# Varying a minibinder against Cas6/Cse3/CasE

The target is the type I-E CRISPR-associated protein Cas6/Cse3/CasE from Acidithiobacillus caldus.

Target sequence: MKILDGEALHRKAWDIWSGKDSVDDRDFLFAPYGESIVFRSRSEPLPDTHEVWRMRSLLAPVMRREHRERVVKPREFRGWLASLLERHGWVLRSIEQVEPMEMTIRHGRRLTVVDTVFTAQVVDRENADRSYRSGIGRYKAFGCGMLIPQG

Starting binder sequence: SRLARRIARRIRALQGKFRRDMTIDVRVVGDHVIVEAVLYNRRGEPIKIHIDEHGGNLKRIISNRDAIDGRAIDVIARFVRDVKRIVRELTQ

Here is the predicted structure of the unmutated complex.
Amino acid sequence: MKILDGEALHRKAWDIWSGKDSVDDRDFLFAPYGESIVFRSRSEPLPDTHEVWRMRSLLAPVMRREHRERVVKPREFRGWLASLLERHGWVLRSIEQVEPMEMTIRHGRRLTVVDTVFTAQVVDRENADRSYRSGIGRYKAFGCGMLIPQG
Amino acid sequence: SRLARRIARRIRALQGKFRRDMTIDVRVVGDHVIVEAVLYNRRGEPIKIHIDEHGGNLKRIISNRDAIDGRAIDVIARFVRDVKRIVRELTQ
Repeated sequence: MKILDGEALHRKAWDIWSGKDSVDDRDFLFAPYGESIVFRSRSEPLPDTHEVWRMRSLLAPVMRREHRERVVKPREFRGWLASLLERHGWVLRSIEQVEPMEMTIRHGRRLTVVDTVFTAQVVDRENADRSYRSGIGRYKAFGCGMLIPQG
Repeated sequence: SRLARRIARRIRALQGKFRRDMTIDVRVVGDHVIVEAVLYNRRGEPIKIHIDEHGGNLKRIISNRDAIDGRAIDVIARFVRDVKRIVRELTQ
């Protein structure tokens, strides 16, 4: 199984974005993307060119139950993603790719993360735009939740 | 666009400052400024920077993330800082 170093990714992203000389606002999203790192400013709006989008996102499939965090099981993943997207103004149409991997974060803790390619339709433009700018789900500080258009 | 050409000219001018660090290529496509730069880490491994500037926003893709070492981070950070400054100055 592939393992991402979430702490190293976080540090690289912030050093690159901020220029190392000053604390910048958390005014960006970043994500590991294949062998690359991608960055986007949070001020960049979702383009209004499409209603239906093919998106890639690294996701931390977790849910909160009784004040505890639980990893979403593989058989629950589609329902979880659909619900997450609906809260953000999207309707999930299909999932094309699901690639599970692990990410190491602070204190050696490991997260299950999933590199996902999916198609979603905008149904609440304002909410969808906010989610494009801010990301979806948990662990954004480690490169999760950025919606990356796939063409 | 006229603004994109001004931004592109300012970014091209950075080549002199970074001539020992990276090769910078800049082109204008419509309203977008596309920057492609190549640098090498301490081990001689290539790292590519792709920047798509539009409306003051910078989409960046930095390839070969595992090759990004401390030297590469220093160079990339200074370059991105200068690009951000140029864009800010011309879009305010």

Every structure and binding outcome here is a computed prediction, not a measurement.

## Round 1: I68Q

Following I68Q, the complex shows severely impaired predicted binding. Binder I68 sits in a loop against target K12, which glutamine hardly reaches. The salt bridge from binder K59 to target E44 also goes, as does packing on target S36 and G19. A polar amide is probably a poor partner for the lysine's hydrocarbon stem, and I68 stays.

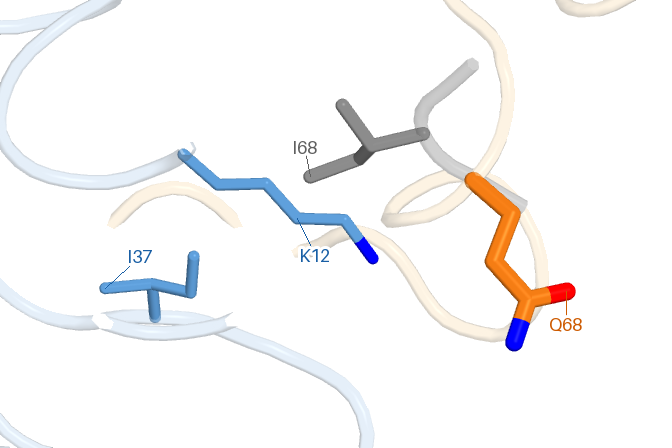
I68Q beside target K12 and I37, with the old side chain gray, the new one orange and target residues blue. The close-ups each come from a single predicted structure, whose polar contacts are dashed; a bond that most other predictions lack is treated as absent in the text.

## Round 2: R65P

Introduced into the same loop, R65P sharply impairs modelled binding. The arginine lies along target E35, S36 and I37 and hydrogen-bonds to the backbone of G34 and E35. Proline retains only the I37 packing and a backbone bond to target K12. It has no amide hydrogen and restricts the backbone, either of which could explain the lost pairing with E35. R65 is kept.

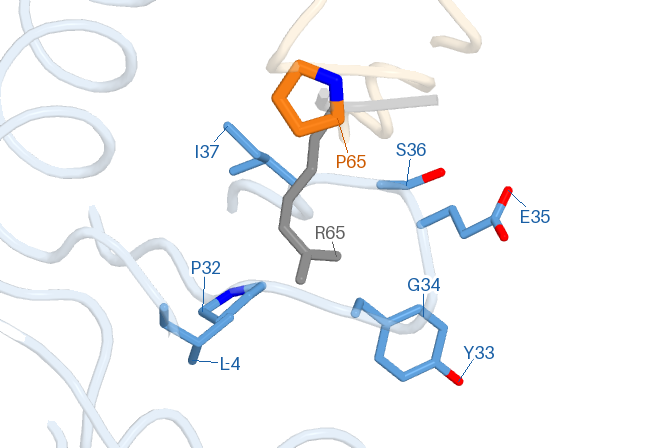
R65P with target L4 and the stretch from P32 to I37.

## Round 3: I68V

With I68V, predicted affinity is essentially flat. Valine still rests on target K12 and adds a backbone hydrogen bond to it, while binder A77 loses touch with target G19. A smaller branched hydrophobe seems sufficient, but offers no reason to replace the starting design.

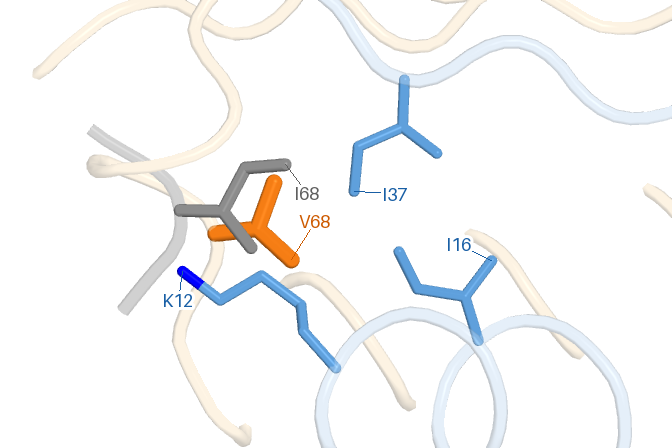
I68V with target K12, I16 and I37.

## Round 4: N64T/D66G

Judged against the best design so far, N64T/D66G greatly diminishes predicted binding. In the original loop, binder N64 pairs backbone to backbone with target E35, and binder D66 only grazes target K12. The mutant cannot be placed reliably on the target, so there are no new contacts to interpret. The loop's shape may be disturbed, but neither mutation can be blamed alone, and both are dropped.

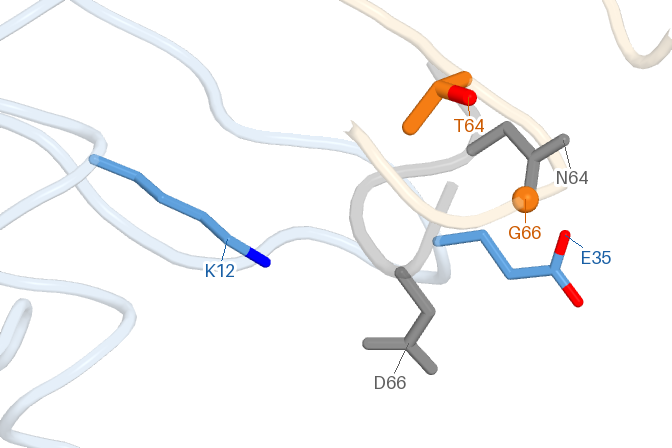
N64T/D66G with target K12 and E35.

## Round 5: I68K

The I68K variant is expected to bind less tightly than the best design so far. Where isoleucine leans on target K12, lysine finds no stable partner, plausibly because the two positive charges repel. The binder's fourth strand also rearranges: its I61 trades target V38 for W17 and F39, and its I62 leaves target I16. The mutation is set aside.

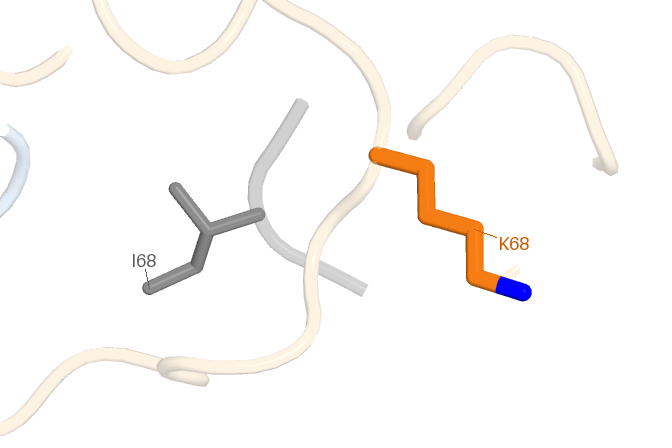
I68K, with the old binder superimposed on the new pose and no target residue near enough to draw.

## Round 6: R65D

The predicted effect of R65D is that binding gets weaker. Aspartate preserves the backbone bonds to target K12 and E35 and the packing on E35 and I37, but loses the G34 hydrogen bond and the S36 contact. Placing a carboxylate beside target E35 is probably unfavorable too. The starting design remains the best so far.

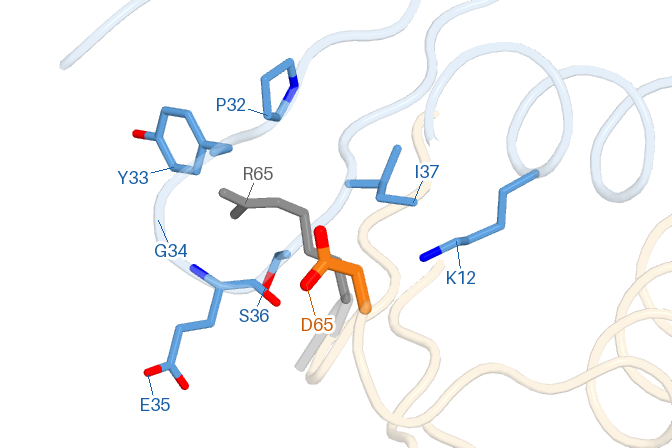
R65D with target K12 and residues P32 through I37.

## Round 7: I68Y

Following I68Y, the complex shows about the same computed binding. Tyrosine extends the loop's contact from target K12 to I16 and I37, while packing on target S36 and G19 is lost elsewhere. Those changes may cancel. The position seems to accept various sizes of uncharged, largely nonpolar side chain, and I68 is retained.

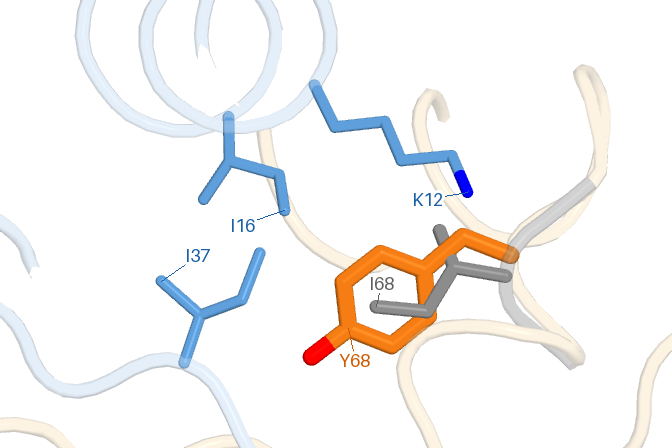
I68Y with target K12, I16 and I37.

## Round 8: I73W

Placed in the binder's second helix, I73W impairs predicted binding. Isoleucine lies against target D15 and K20, whereas tryptophan meets K12, D15 and I16 and leaves K20. The broader contact does not explain the decline, though the bulky indole may fit awkwardly against the target helix. I73 stays.

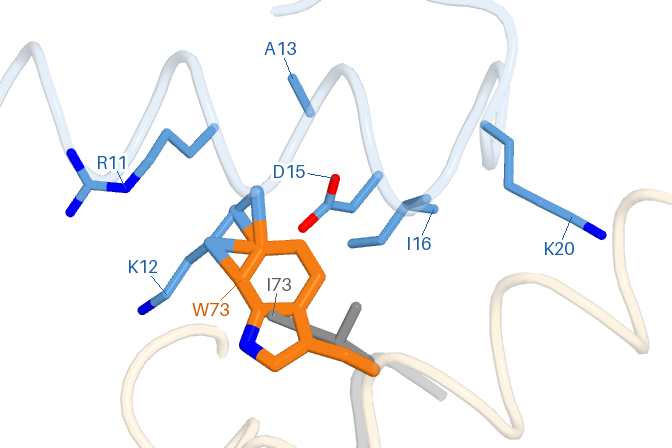
I73W with target residues including K12, D15, I16 and K20.

## Round 9: N57E

For N57E, modelled affinity holds roughly level. On the binder's fourth strand, N57 hydrogen-bonds to target S43 and rests against E44. Glutamate keeps the bond and gives up the packing, which suggests that this E44 contact contributes little. The mutation is not carried forward.

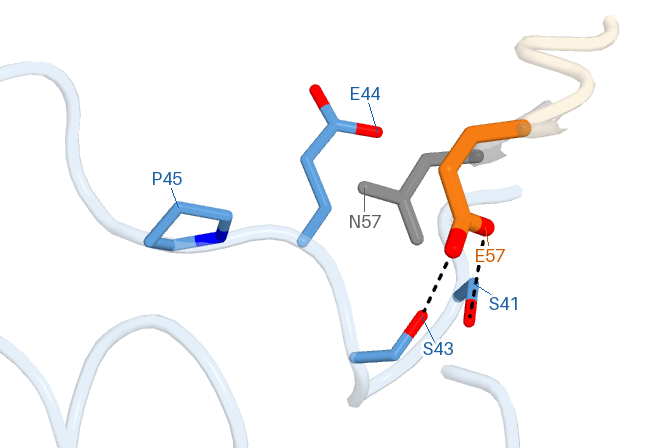
N57E with target S41, S43, E44 and P45.

## Round 10: N57G/K59L

Compared with the best design so far, N57G/K59L confers greatly improved predicted binding. Both positions are on the fourth strand, where the N57 hydrogen bond to target S43 and the K59 salt bridge to target E44 disappear. Glycine only brushes target S41, S43 and E44, and leucine makes similarly light contact with F39, R40 and E44. Binder A77 shifts from target G19 to I16.

These contacts do not readily explain so large a gain. Glycine's flexibility and leucine's nonpolar surface may let the strand settle better, but their contributions cannot be separated. The double mutant becomes the best design so far.

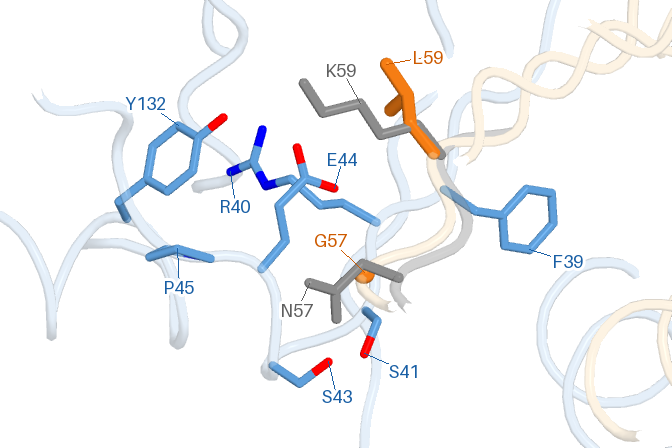
N57G/K59L with target residues including F39, R40, S41, S43 and E44.

## Round 11: R65V/D66E

The R65V/D66E variant is expected to bind about as well as the best design so far. Valine loses arginine's hydrogen bonds to target G34 and S36 and its packing on E35, yet keeps the backbone bonds to K12 and E35 and still touches S36 and I37. Binder E66, like D66, only skims target K12, and binder H54 gains a hydrogen bond to target E44. The backbone at position 65 may matter more than the guanidinium, although compensation by D66E is possible. Neither mutation is kept.

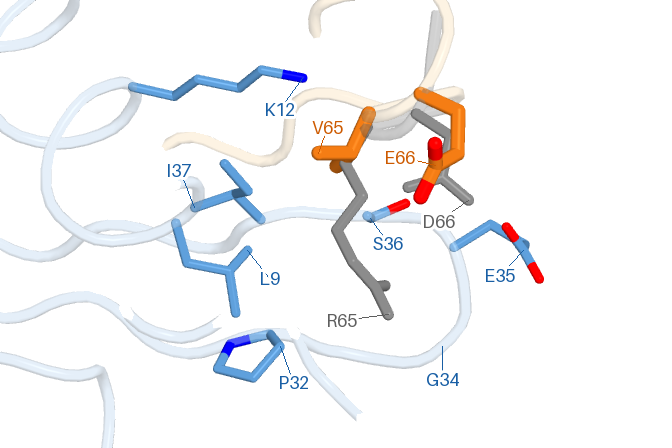
R65V/D66E with target residues including K12, G34, E35, S36 and I37.

## Round 12: I68P/K84R

The computed effect of I68P/K84R is weaker binding. Proline largely gives up isoleucine's hold on target K12. On the second helix, arginine keeps lysine's packing on target W17 and the bond to its backbone, and adds a salt bridge to target D27. The fourth strand appears to slip, with binder L59 taking over from R60 against target W17 and the F39 backbone. Proline is a reasonable suspect given the loop's sensitivity, but its effect is not isolated. The pair is discarded.

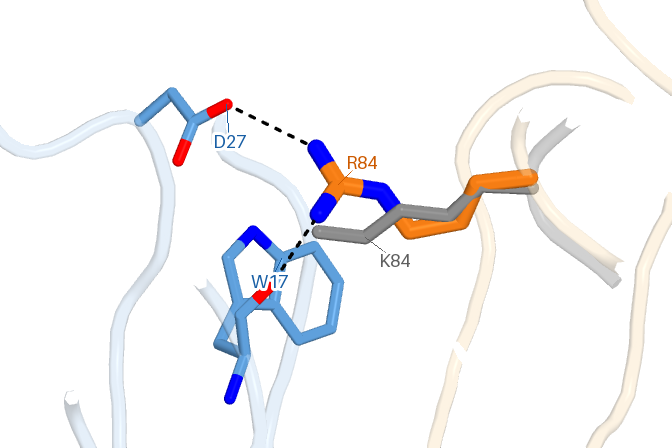
K84R with target W17 and D27.

## Round 13: R65D

Following R65D, now on the N57G/K59L background, the complex shows impaired predicted binding. Arginine's network along target G34 to I37 gives way to glancing contact with K12 and E35. New hydrogen bonds from binder H54 to target E44 and binder G56 to target S43 apparently do not compensate. A loss on both backgrounds supports the idea that aspartate is unwelcome near target E35, and R65 stays.

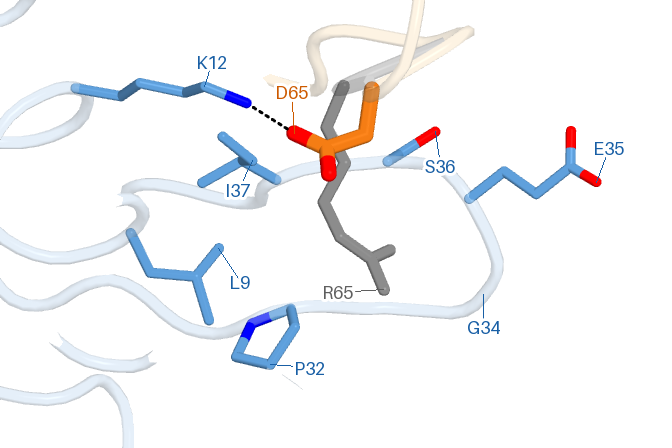
R65D with target L9, K12, P32 and G34 through I37.

## Round 14: R60M

Introduced into the fourth strand, R60M improves predicted binding. Like arginine, methionine lies against target W17 and F39 and pairs with the F39 backbone. A flexible, neutral thioether probably suits this aromatic patch better, since it covers the rings without burying a charge. Nearby, binder L58 gains packing on target W17 and a backbone hydrogen bond to target S41. R60M joins the best design so far.

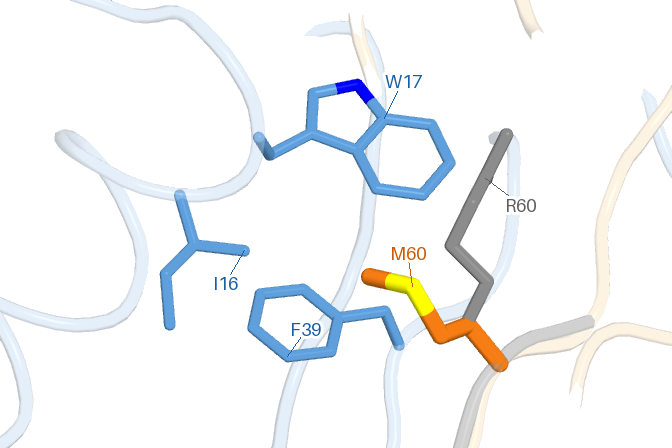
R60M with target I16, W17 and F39.

## Round 15: H54K

With H54K, predicted affinity barely moves. This position is on the binder's third strand, and both histidine and lysine make only marginal contact with target E44. No salt bridge appears despite the opposite charges, perhaps because the site is too peripheral. H54 is retained.

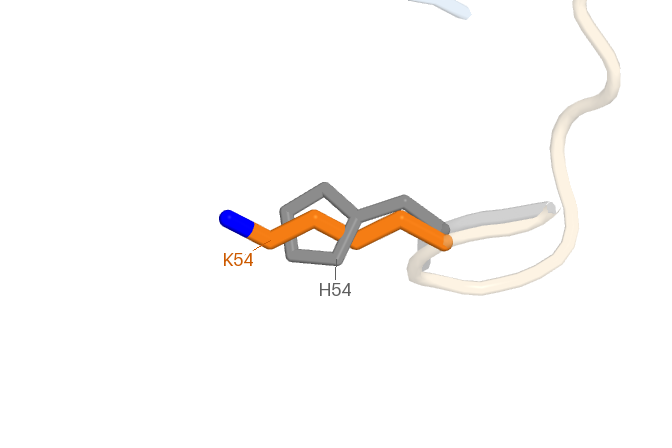
H54K, with no target residue near enough to draw.

## The best design and what the target wants

The best design overall is N57G/K59L/R60M, which has a confidently modelled interface and is predicted to bind far better than the start.

Final binder sequence: SRLARRIARRIRALQGKFRRDMTIDVRVVGDHVIVEAVLYNRRGEPIKIHIDEHGGGLLMIISNRDAIDGRAIDVIARFVRDVKRIVRELTQ

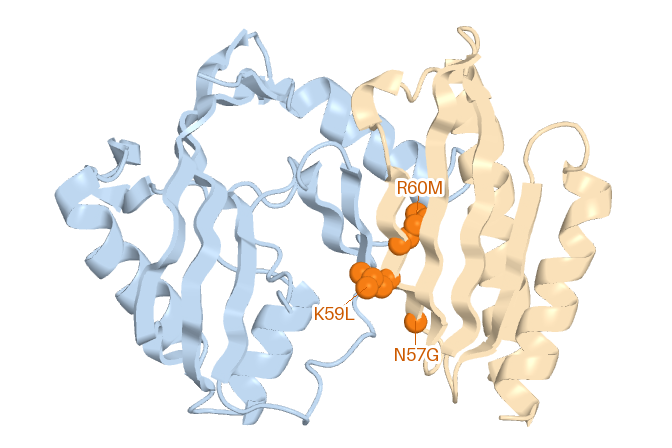
The final complex, with the target pale blue, the binder pale orange and the side chains that differ from the start as orange spheres.

The predictions favor a binder that pairs its backbone along the target's strand and adjoining loop: binder L58, M60, I62 and N64 meet target S41, F39, I37 and E35, respectively. Nonpolar side chains flank this pairing, with binder M60 on target W17 and F39, binder I61 on target V38, and binder I62 on target I16 and F39. Methionine is preferred to arginine at 60, and G57 with L59 to the original polar pair, even at the cost of a salt bridge.

In the binder's loop, position 65 does best when it keeps its backbone bonds and avoids a negative charge; arginine serves, as does valine alongside E66. Position 68 favors isoleucine, valine or tyrosine against target K12. On the second helix, binder I73 lies on target K12 and D15, binder I76 and A77 cover target I16, and binder K84 reaches the backbone of target W17.

The predictions argue against proline or aspartate at binder position 65, glutamine or lysine at 68, tryptophan at 73, and the pairs N64T/D66G and I68P/K84R.